Nanobody edits against an ArsR-type helix-turn-helix protein

This site poses a problem of mixed chemistry: leucines and aromatic rings lie among acids, amides and hydroxyls, spread over helices, strands and loops. A binder has to cover the nonpolar surface while replacing the hydrogen bonds that polar groups make with water. The target is an HTH arsR-type domain-containing protein from Gammaproteobacteria, and the binder is a nanobody. All structures and binding effects here are computed, not measured.

Target sequence: MLSPLTFFKCLAEDTRLKSLLLISLHKELCVCDLQSALQLSQPKVSRHLADLRKCNLLSDERRGKWVYYRLHPELPAWAQEIIATAARHNSEFLAGCQQQLTACSSCES

Starting nanobody: QLQLVESGGGLVQAGGSMRLSCAASRNVDLFIMGWHRQAPGKQRELVAKILGDFAIYADSVKGRFTISRDNTKNTVYLQMNSLKVEDTAVYYCAAWGRPDRRYYWGQGTQVTVSS

Predicted complex (target, then binder):
């Protein structure tokens, strides 16, 4: 069961928090989407996503050569509410990432 | 498969307004939706893109055009105000699909702005 302490500890990092909030807003994202949004290398993005998986905040699904990340389907209601509220009310925090995501129209392997 | 059908184009006088619509054949919530245009003898150029509620615009249309979407109708709109003769072009709806990583294009709708 996800504890509040684990939840907040895992999100007390800029990249992990931005990744989680962006995935919440956009339902699912792949590593290349997050590379564009965060302006980080694939290894750095992958490491942060692995940390979020270890906290049970994300789940992943492979579709061909792409791995897609979603909020963990078993997140408790209180955690879902916190994530949704943070995403809705902090658009300035995410604005740079949203610009990069919207401008990017191809993620080729 | 995704099919895009534009409508709403036509003839309008300079200074006028027009709204274009783009109906998608299925849910496009996860797509980057956009409008491009191609004037005679010119390359196709971006007009506007939208992802979720976040929109970006070409400099030439900022403040005059607004892109929006209605996810319940799988439809994207382009509201064009203060139209100029140089806005005359074929306008194309475009979608970038994150799941399949490809572009989809409509057939286009003609917008003609007369002076």
């Amino acid at each position: 069961m996800l504890s509040p302490l684990t939840f907040f500890k895992c999100l007390a990092e800029d990249t992990r928090l931005k990744s989680l909030l962006l995935i919440s807003l956009h339902k699912e994202l792949c590593v290349c989407d997050l590379q564009s949004a965060l302006q980080l290398s694939q290894p750095k993005v992958s490491r942060h996503l692995a940390d979020l998986r270890k906290c049970n905040l994300l789940s992943d699904e492979r579709r061909g050569k792409w791995v897609y990340y979603r909020l963990h389907p078993e997140l408790p209601a209180w955690a879902q509410e916190i994530i949704a509220t943070a995403a809705r009310h902090n658009s300035e925090f995410l604005a740079g990432c949203q610009q990069q995501l919207t401008a990017c129209s191809s993620c080729e392997s | 498969q995704l099919q895009l059908v534009e409508s709403g184009g036509g003839l309008v006088q300079a200074g006028g307004s027009m709204r274009l619509s783009c109906a998608a054949s299925r849910n496009v919530d996860l797509f980057i939706m956009g409008w491009h245009r191609q004037a005679p003898g010119k390359q196709r150029e971006l007009v506007a893109k939208i992802l979720g509620d976040f929109a970006i615009y070409a400099d030439s249309v900022k403040g005059r055009f607004t892109i929006s979407r209605d996810n319940t109708k799988n439809t994207v709109y382009l509201q064009m105000n203060s139209l100029k003769v140089e806005d005359t072009a074929v306008y194309y709806c475009a979608a970038w699909g994150r799941p399949d990583r490809r572009y989809y294009w409509g057939q286009g709708t003609q917008v003609t702005v007369s002076s």

Numbering is sequential along each chain and follows no antibody scheme. Each mutant is made from, and compared with, the current lead, initially the starting nanobody.

With F54Y+Y103W introduced, predicted affinity falls. Binder Tyr54 keeps the phenylalanine's contact with target Gln98 but loses Gln99. Binder Tyr103 hydrogen-bonds to target Ser105, whereas Trp103 only grazes that serine and Glu108. Either loss could account for the drop.

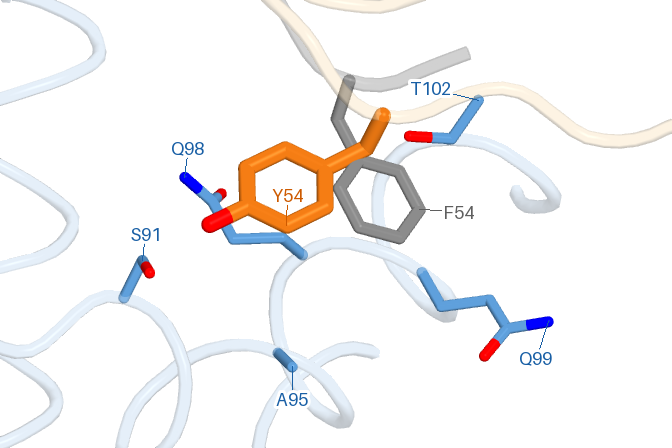
F54Y beside target Gln98 and Gln99, with the old side chain in gray, the new one in orange and target residues in blue. The close-ups each come from a single predicted structure, whose polar contacts are dashed; a bond that most other predictions lack is treated as absent in the text.

The W96F+P99S mutant, set against the current lead, is predicted to be a stronger binder, and replaces it. Binder Phe96 gives up the tryptophan's hydrogen bond to the target Ser105 backbone. However, binder Ser99 keeps its backbone bond to target Tyr68 and adds a hydrogen bond to target Glu28, whose backbone now also bonds to binder Arg98. Serine can donate hydrogen bonds where proline cannot, which plausibly outweighs the loss.

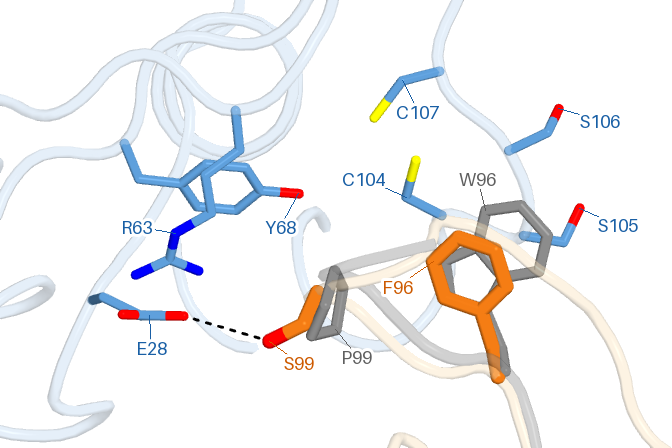
W96F+P99S with target Glu28, Tyr68 and Ser105.

After L30F+I56V+S99P, the binder is expected to hold the target far more loosely than the current lead does. The mutant cannot be placed reliably, so its contacts are unknown. Proline removes the serine hydroxyl available to target Glu28, while the other edits alter side chains resting on target Lys27 and around Thr102.

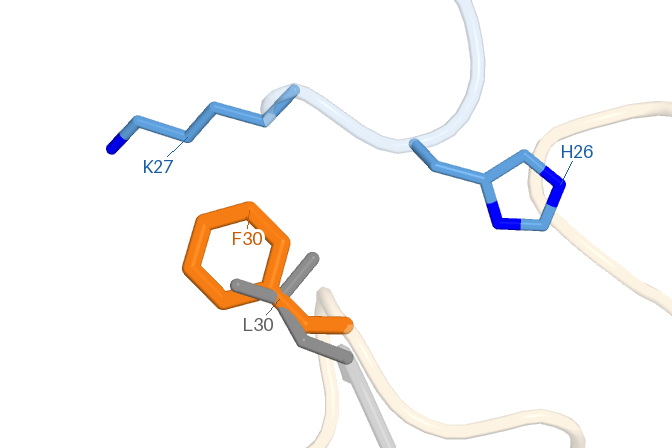
L30F beside target His26 and Lys27.

The computed effect of F54Y+I56V on binding is about neutral, and the current lead stays. Binder Tyr54 still lies against target Ala95 and Gln98, and binder Val56 against target Thr102 and Ala103. Both lose target Gln99, and binder Arg98 loses its bonds to the target His26 and Glu28 backbones, apparently at little net cost.

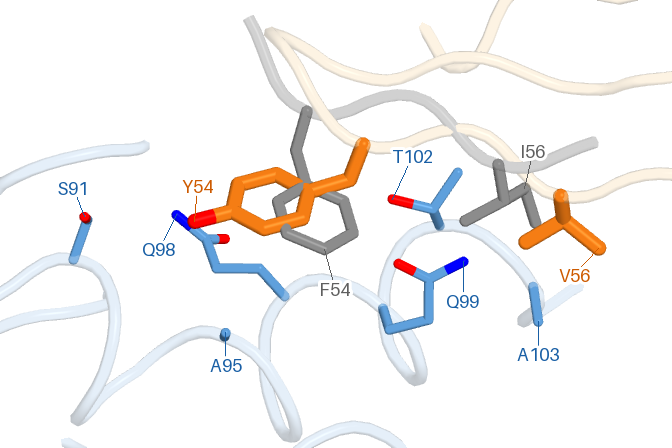
F54Y+I56V with target Ala95, Gln98, Gln99, Thr102 and Ala103.

With L51D+F54L+R98K, the binder is predicted to bind far less tightly. No dependable arrangement emerges. In the current lead, Leu51 sits against target His26, Leu101 and Thr102, where burying an aspartate would probably be costly. Losing the binder's Phe54 ring and Arg98 guanidinium may also contribute.

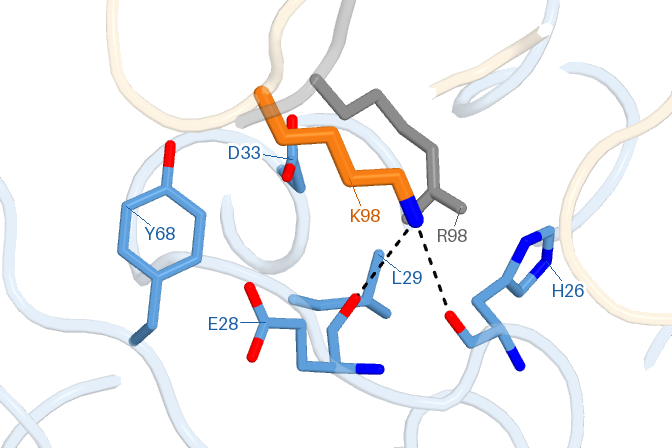
R98K near target His26, Glu28 and Tyr68.

Predicted binding after F54D+R98N: greatly reduced. The complex is too uncertain to show contacts. Aspartate puts a charge where binder Phe54 covers target Ala95, Gln98 and Gln99, and asparagine is probably too short to reach the target backbone as binder Arg98 does.

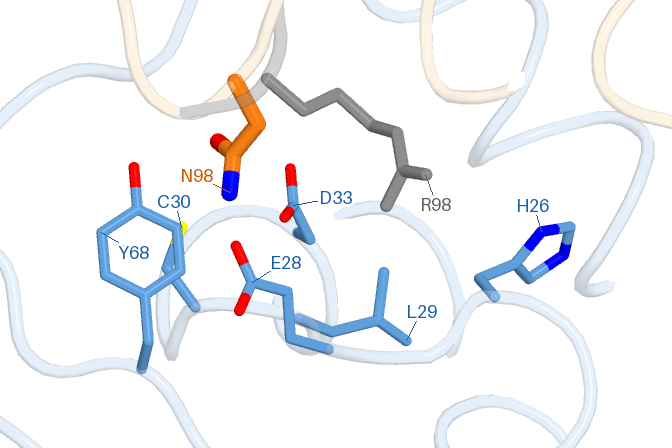
R98N laid onto the current lead's pose, near target His26, Glu28 and Tyr68.

With I32H+F54Q introduced, modelled affinity falls sharply. Binder His32 still touches target Thr102, while binder Gln54 keeps target Gln98 but trades Ala95 and Gln99 for Thr102. Binder Ile56 loses that threonine, and binder Arg98 its bond to target Glu28. Polar replacements seem to unsettle packing along the helix, despite new contacts elsewhere with target Leu29 and Tyr68.

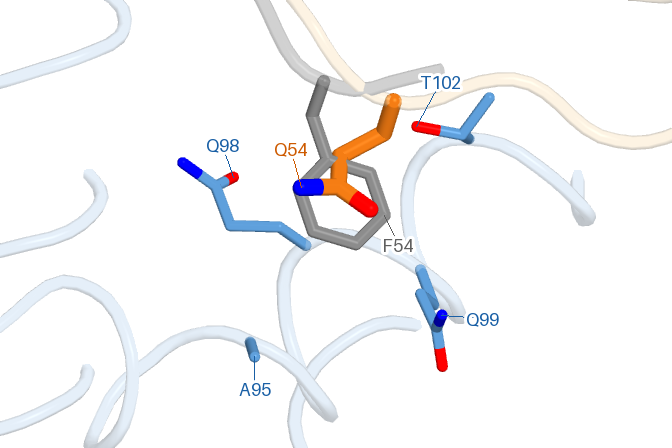
F54Q with target Ala95, Gln98, Gln99 and Thr102.

The I56V+F96Y+S99I mutant is a far weaker predicted binder than the current lead. It has no trustworthy bound geometry. Binder Ile99 lacks the serine's hydroxyl for bonding to target Glu28, a plausible cause, though the shorter side chain at binder position 56 and the added hydroxyl at 96 cannot be excluded.

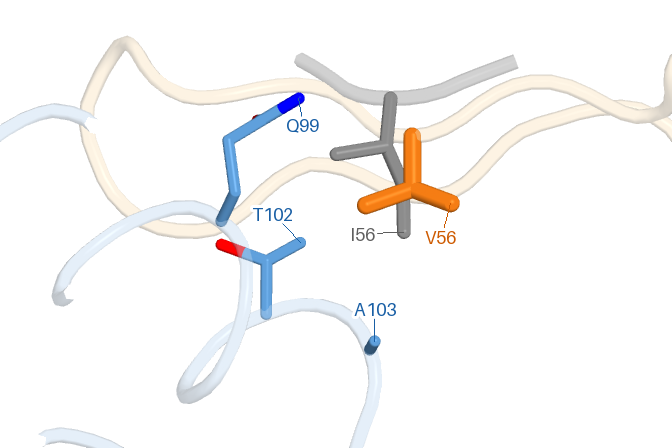
I56V beside target Gln99, Thr102 and Ala103.

After F54Y+A55P+I56V, the binder is expected to hold the target more tightly, and it becomes the current lead. Binder Ala55 has no persistent contact, whereas the Pro55 backbone hydrogen-bonds to target Gln99. The binder's Tyr54 backbone and Lys49 both gain bonds to target Thr102, although its Arg98 again lets go of the target His26 and Glu28 backbones. Since F54Y+I56V alone is about neutral, A55P makes the difference in this background, perhaps by holding the CDR2 backbone in a shape that suits the helix.

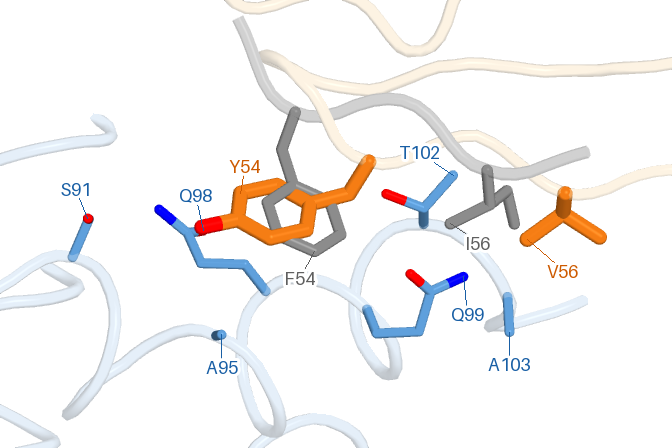
F54Y+I56V alongside target Ala95, Gln98, Gln99 and Thr102.

The computed effect of I32H+Y54Q is strongly unfavorable. This time the histidine and glutamine pair yields no credible placement. Losing the binder ring that covers target Ala95 and Gln98 may matter, but its effect cannot be separated from that of binder His32.

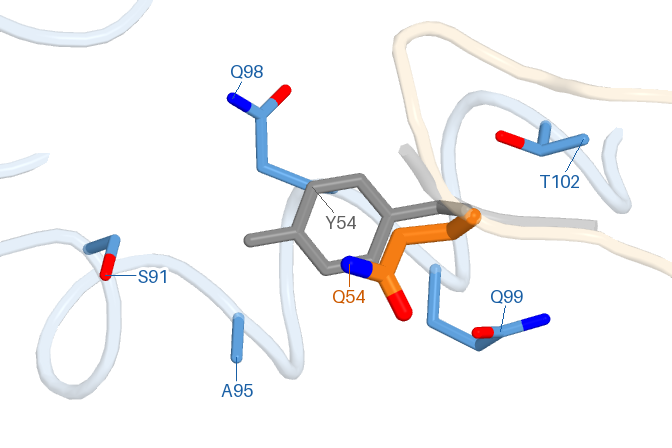
Y54Q laid onto the current lead's pose, near target Ala95, Gln98 and Thr102.

With Y54F+P55A, the modelled binder appears to bind less tightly. Its Phe54 still covers target Ala95 and Gln98, but the bonds from the binder backbone to target Gln99 and Thr102 disappear, as does the bond from binder Lys49 to that threonine. This supports the idea that proline organizes the segment.

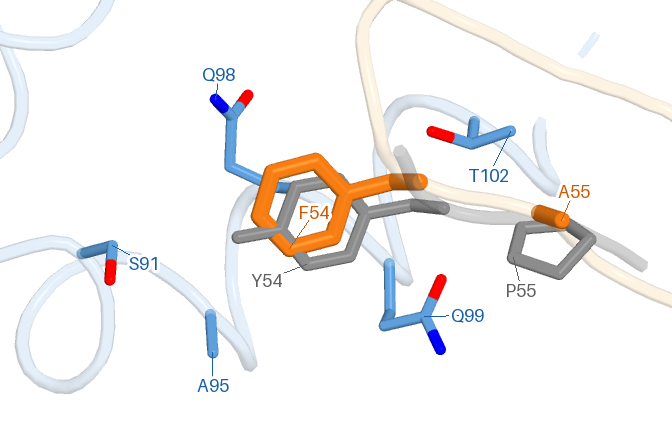
Y54F+P55A with target Ala95, Gln98, Gln99 and Thr102.

Predicted binding after I32L+Y103W: improved, making this mutant the current lead. Binder Ile32 and Tyr103 only brush the target, whereas Leu32 and Trp103 both press against target Glu108, and the tryptophan hydrogen-bonds to its backbone. Binder Lys49 adds a salt bridge to that glutamate and binder Arg101 bonds to the target Cys107 backbone, although binder Ser99 loses its bond to target Tyr68. Gripping the target's tail probably explains the gain. Y103W fares worse alongside F54Y in the starting nanobody, so its value may depend on its neighbors.

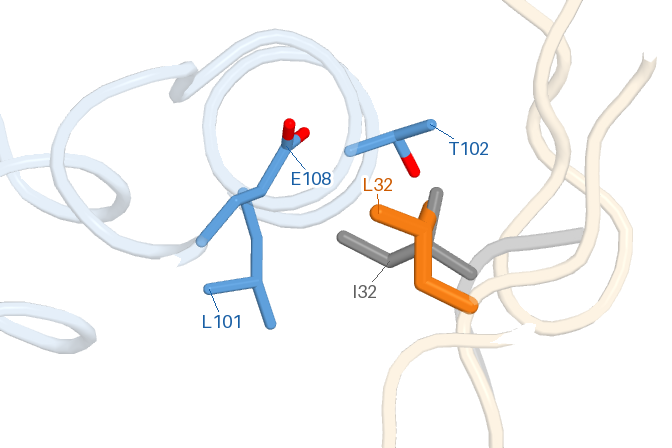
I32L with target Leu101, Thr102 and Glu108.

With L32I+Y54F+S99G introduced, predicted affinity drops steeply. Binder Phe54 keeps the tyrosine's contacts, which points toward the other edits. Binder Ile32 no longer rests on target Glu108, binder Trp103 loses its bond there, and binder Gly99 gives up the hydrogen bond to target Glu28.

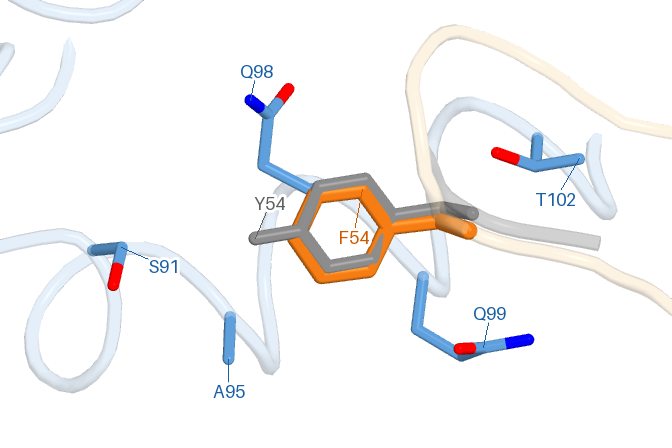
Y54F beside target Ala95, Gln98, Gln99 and Thr102.

The R101W+W103A mutant, set against the current lead, is predicted to be a much weaker binder. Its position on the target is unresolved. Tryptophan probably cannot reproduce binder Arg101's bonds to target Tyr68 and Cys107, and alanine removes the ring lying on target Glu108.

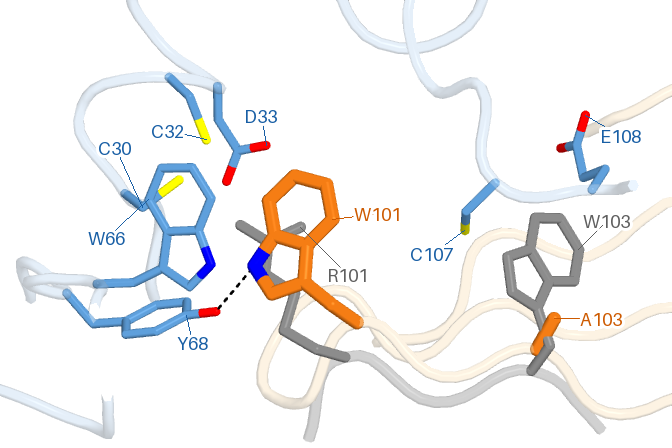
R101W+W103A with target Trp66, Tyr68, Cys107 and Glu108.

After F96N+R98L, the binder's modelled hold is far looser than the current lead's. Binder Phe96 now rests on target Glu108 and Ser109, but Asn96 finds no lasting partner. Binder Leu98 keeps the backbone bond to target Tyr68 and loses the bond to target His26. Binder Leu32, Lys49 and Arg101 also lose contacts with the target's tail, suggesting that these interactions support one another.

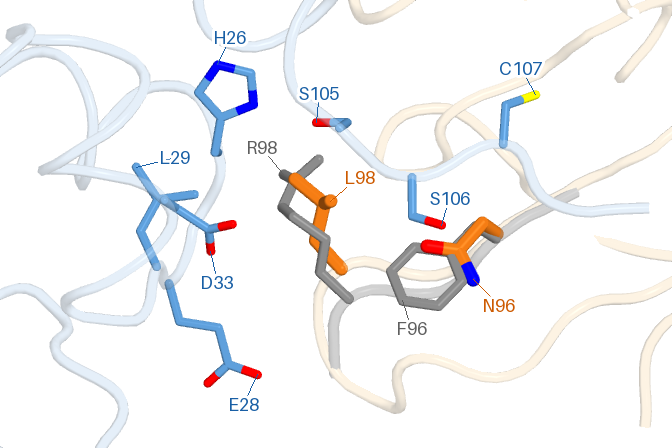
F96N+R98L near target His26, Glu28, Ser105 and Cys107.

The computed effect of L32T+Y54N+S99G is unfavorable. Binder Thr32 only skims target Glu108, binder Asn54 loses target Ala95 and Gln99, and the hydrogen bonds to target Glu28 and His26 disappear. The contacts do not explain why this costs less than L32I+Y54F+S99G.

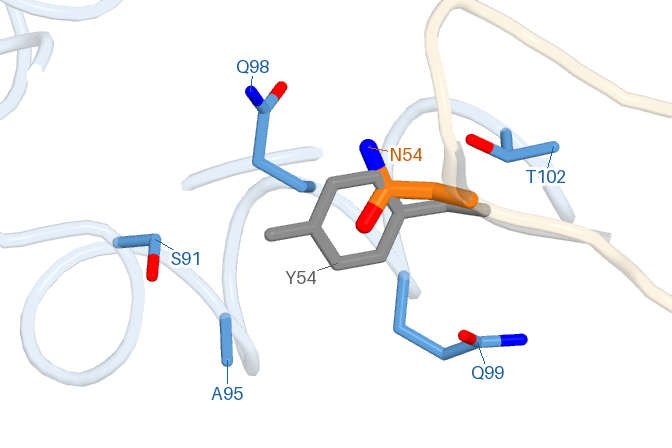
Y54N with target Ala95, Gln98, Gln99 and Thr102.

With L32Y+R101K, the binder is predicted to bind much less tightly. Binder Tyr32, perhaps too bulky, leaves target Glu108 for glancing contacts with His26, Leu29 and Leu101. Binder Lys101 keeps the positive charge and the contact with target Trp66, but loses the bonds to target Tyr68 and Cys107. Binder Lys49 also loses its bond to target Ala103.

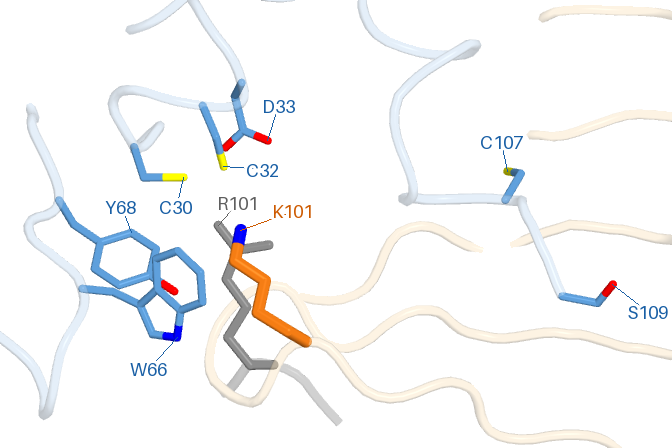
R101K near target Trp66, Tyr68 and Cys107.

The best design overall carries I32L+F54Y+A55P+I56V+W96F+P99S+Y103W. It is predicted to bind far better than the starting nanobody, with a confidently modelled interface.

Final sequence: QLQLVESGGGLVQAGGSMRLSCAASRNVDLFLMGWHRQAPGKQRELVAKILGDYPVYADSVKGRFTISRDNTKNTVYLQMNSLKVEDTAVYYCAAFGRSDRRWYWGQGTQVTVSS

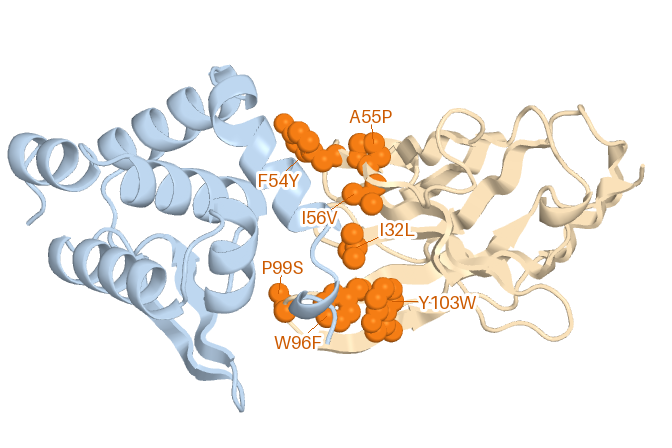
The whole final complex, with the target in pale blue, the binder in pale orange and side chains that differ from the start as orange spheres.

The predictions favor a binder that engages three regions. Along the target helix from Ala95 to Ala103, they favor nonpolar binder side chains at 51 and 56, an aromatic ring at 54, and proline at 55, the edit whose benefit is most cleanly isolated. Around target His26, Glu28, Trp66 and Tyr68, they favor hydrogen-bond donors, namely binder Arg98, Ser99 and Arg101, with Leu30 packing alongside. At the target's tail, they favor surrounding Glu108 with binder Leu32, Phe96 and Trp103 while binder Lys49 pairs with its charge.

The predictions disfavor mutants that put acids or amides in the binder's helix-facing patch, replace either arginine even with lysine, remove the Ser99 hydroxyl, or put small or polar side chains against the tail. These cautions come from combined edits, so they are firmer for each region than for any single position.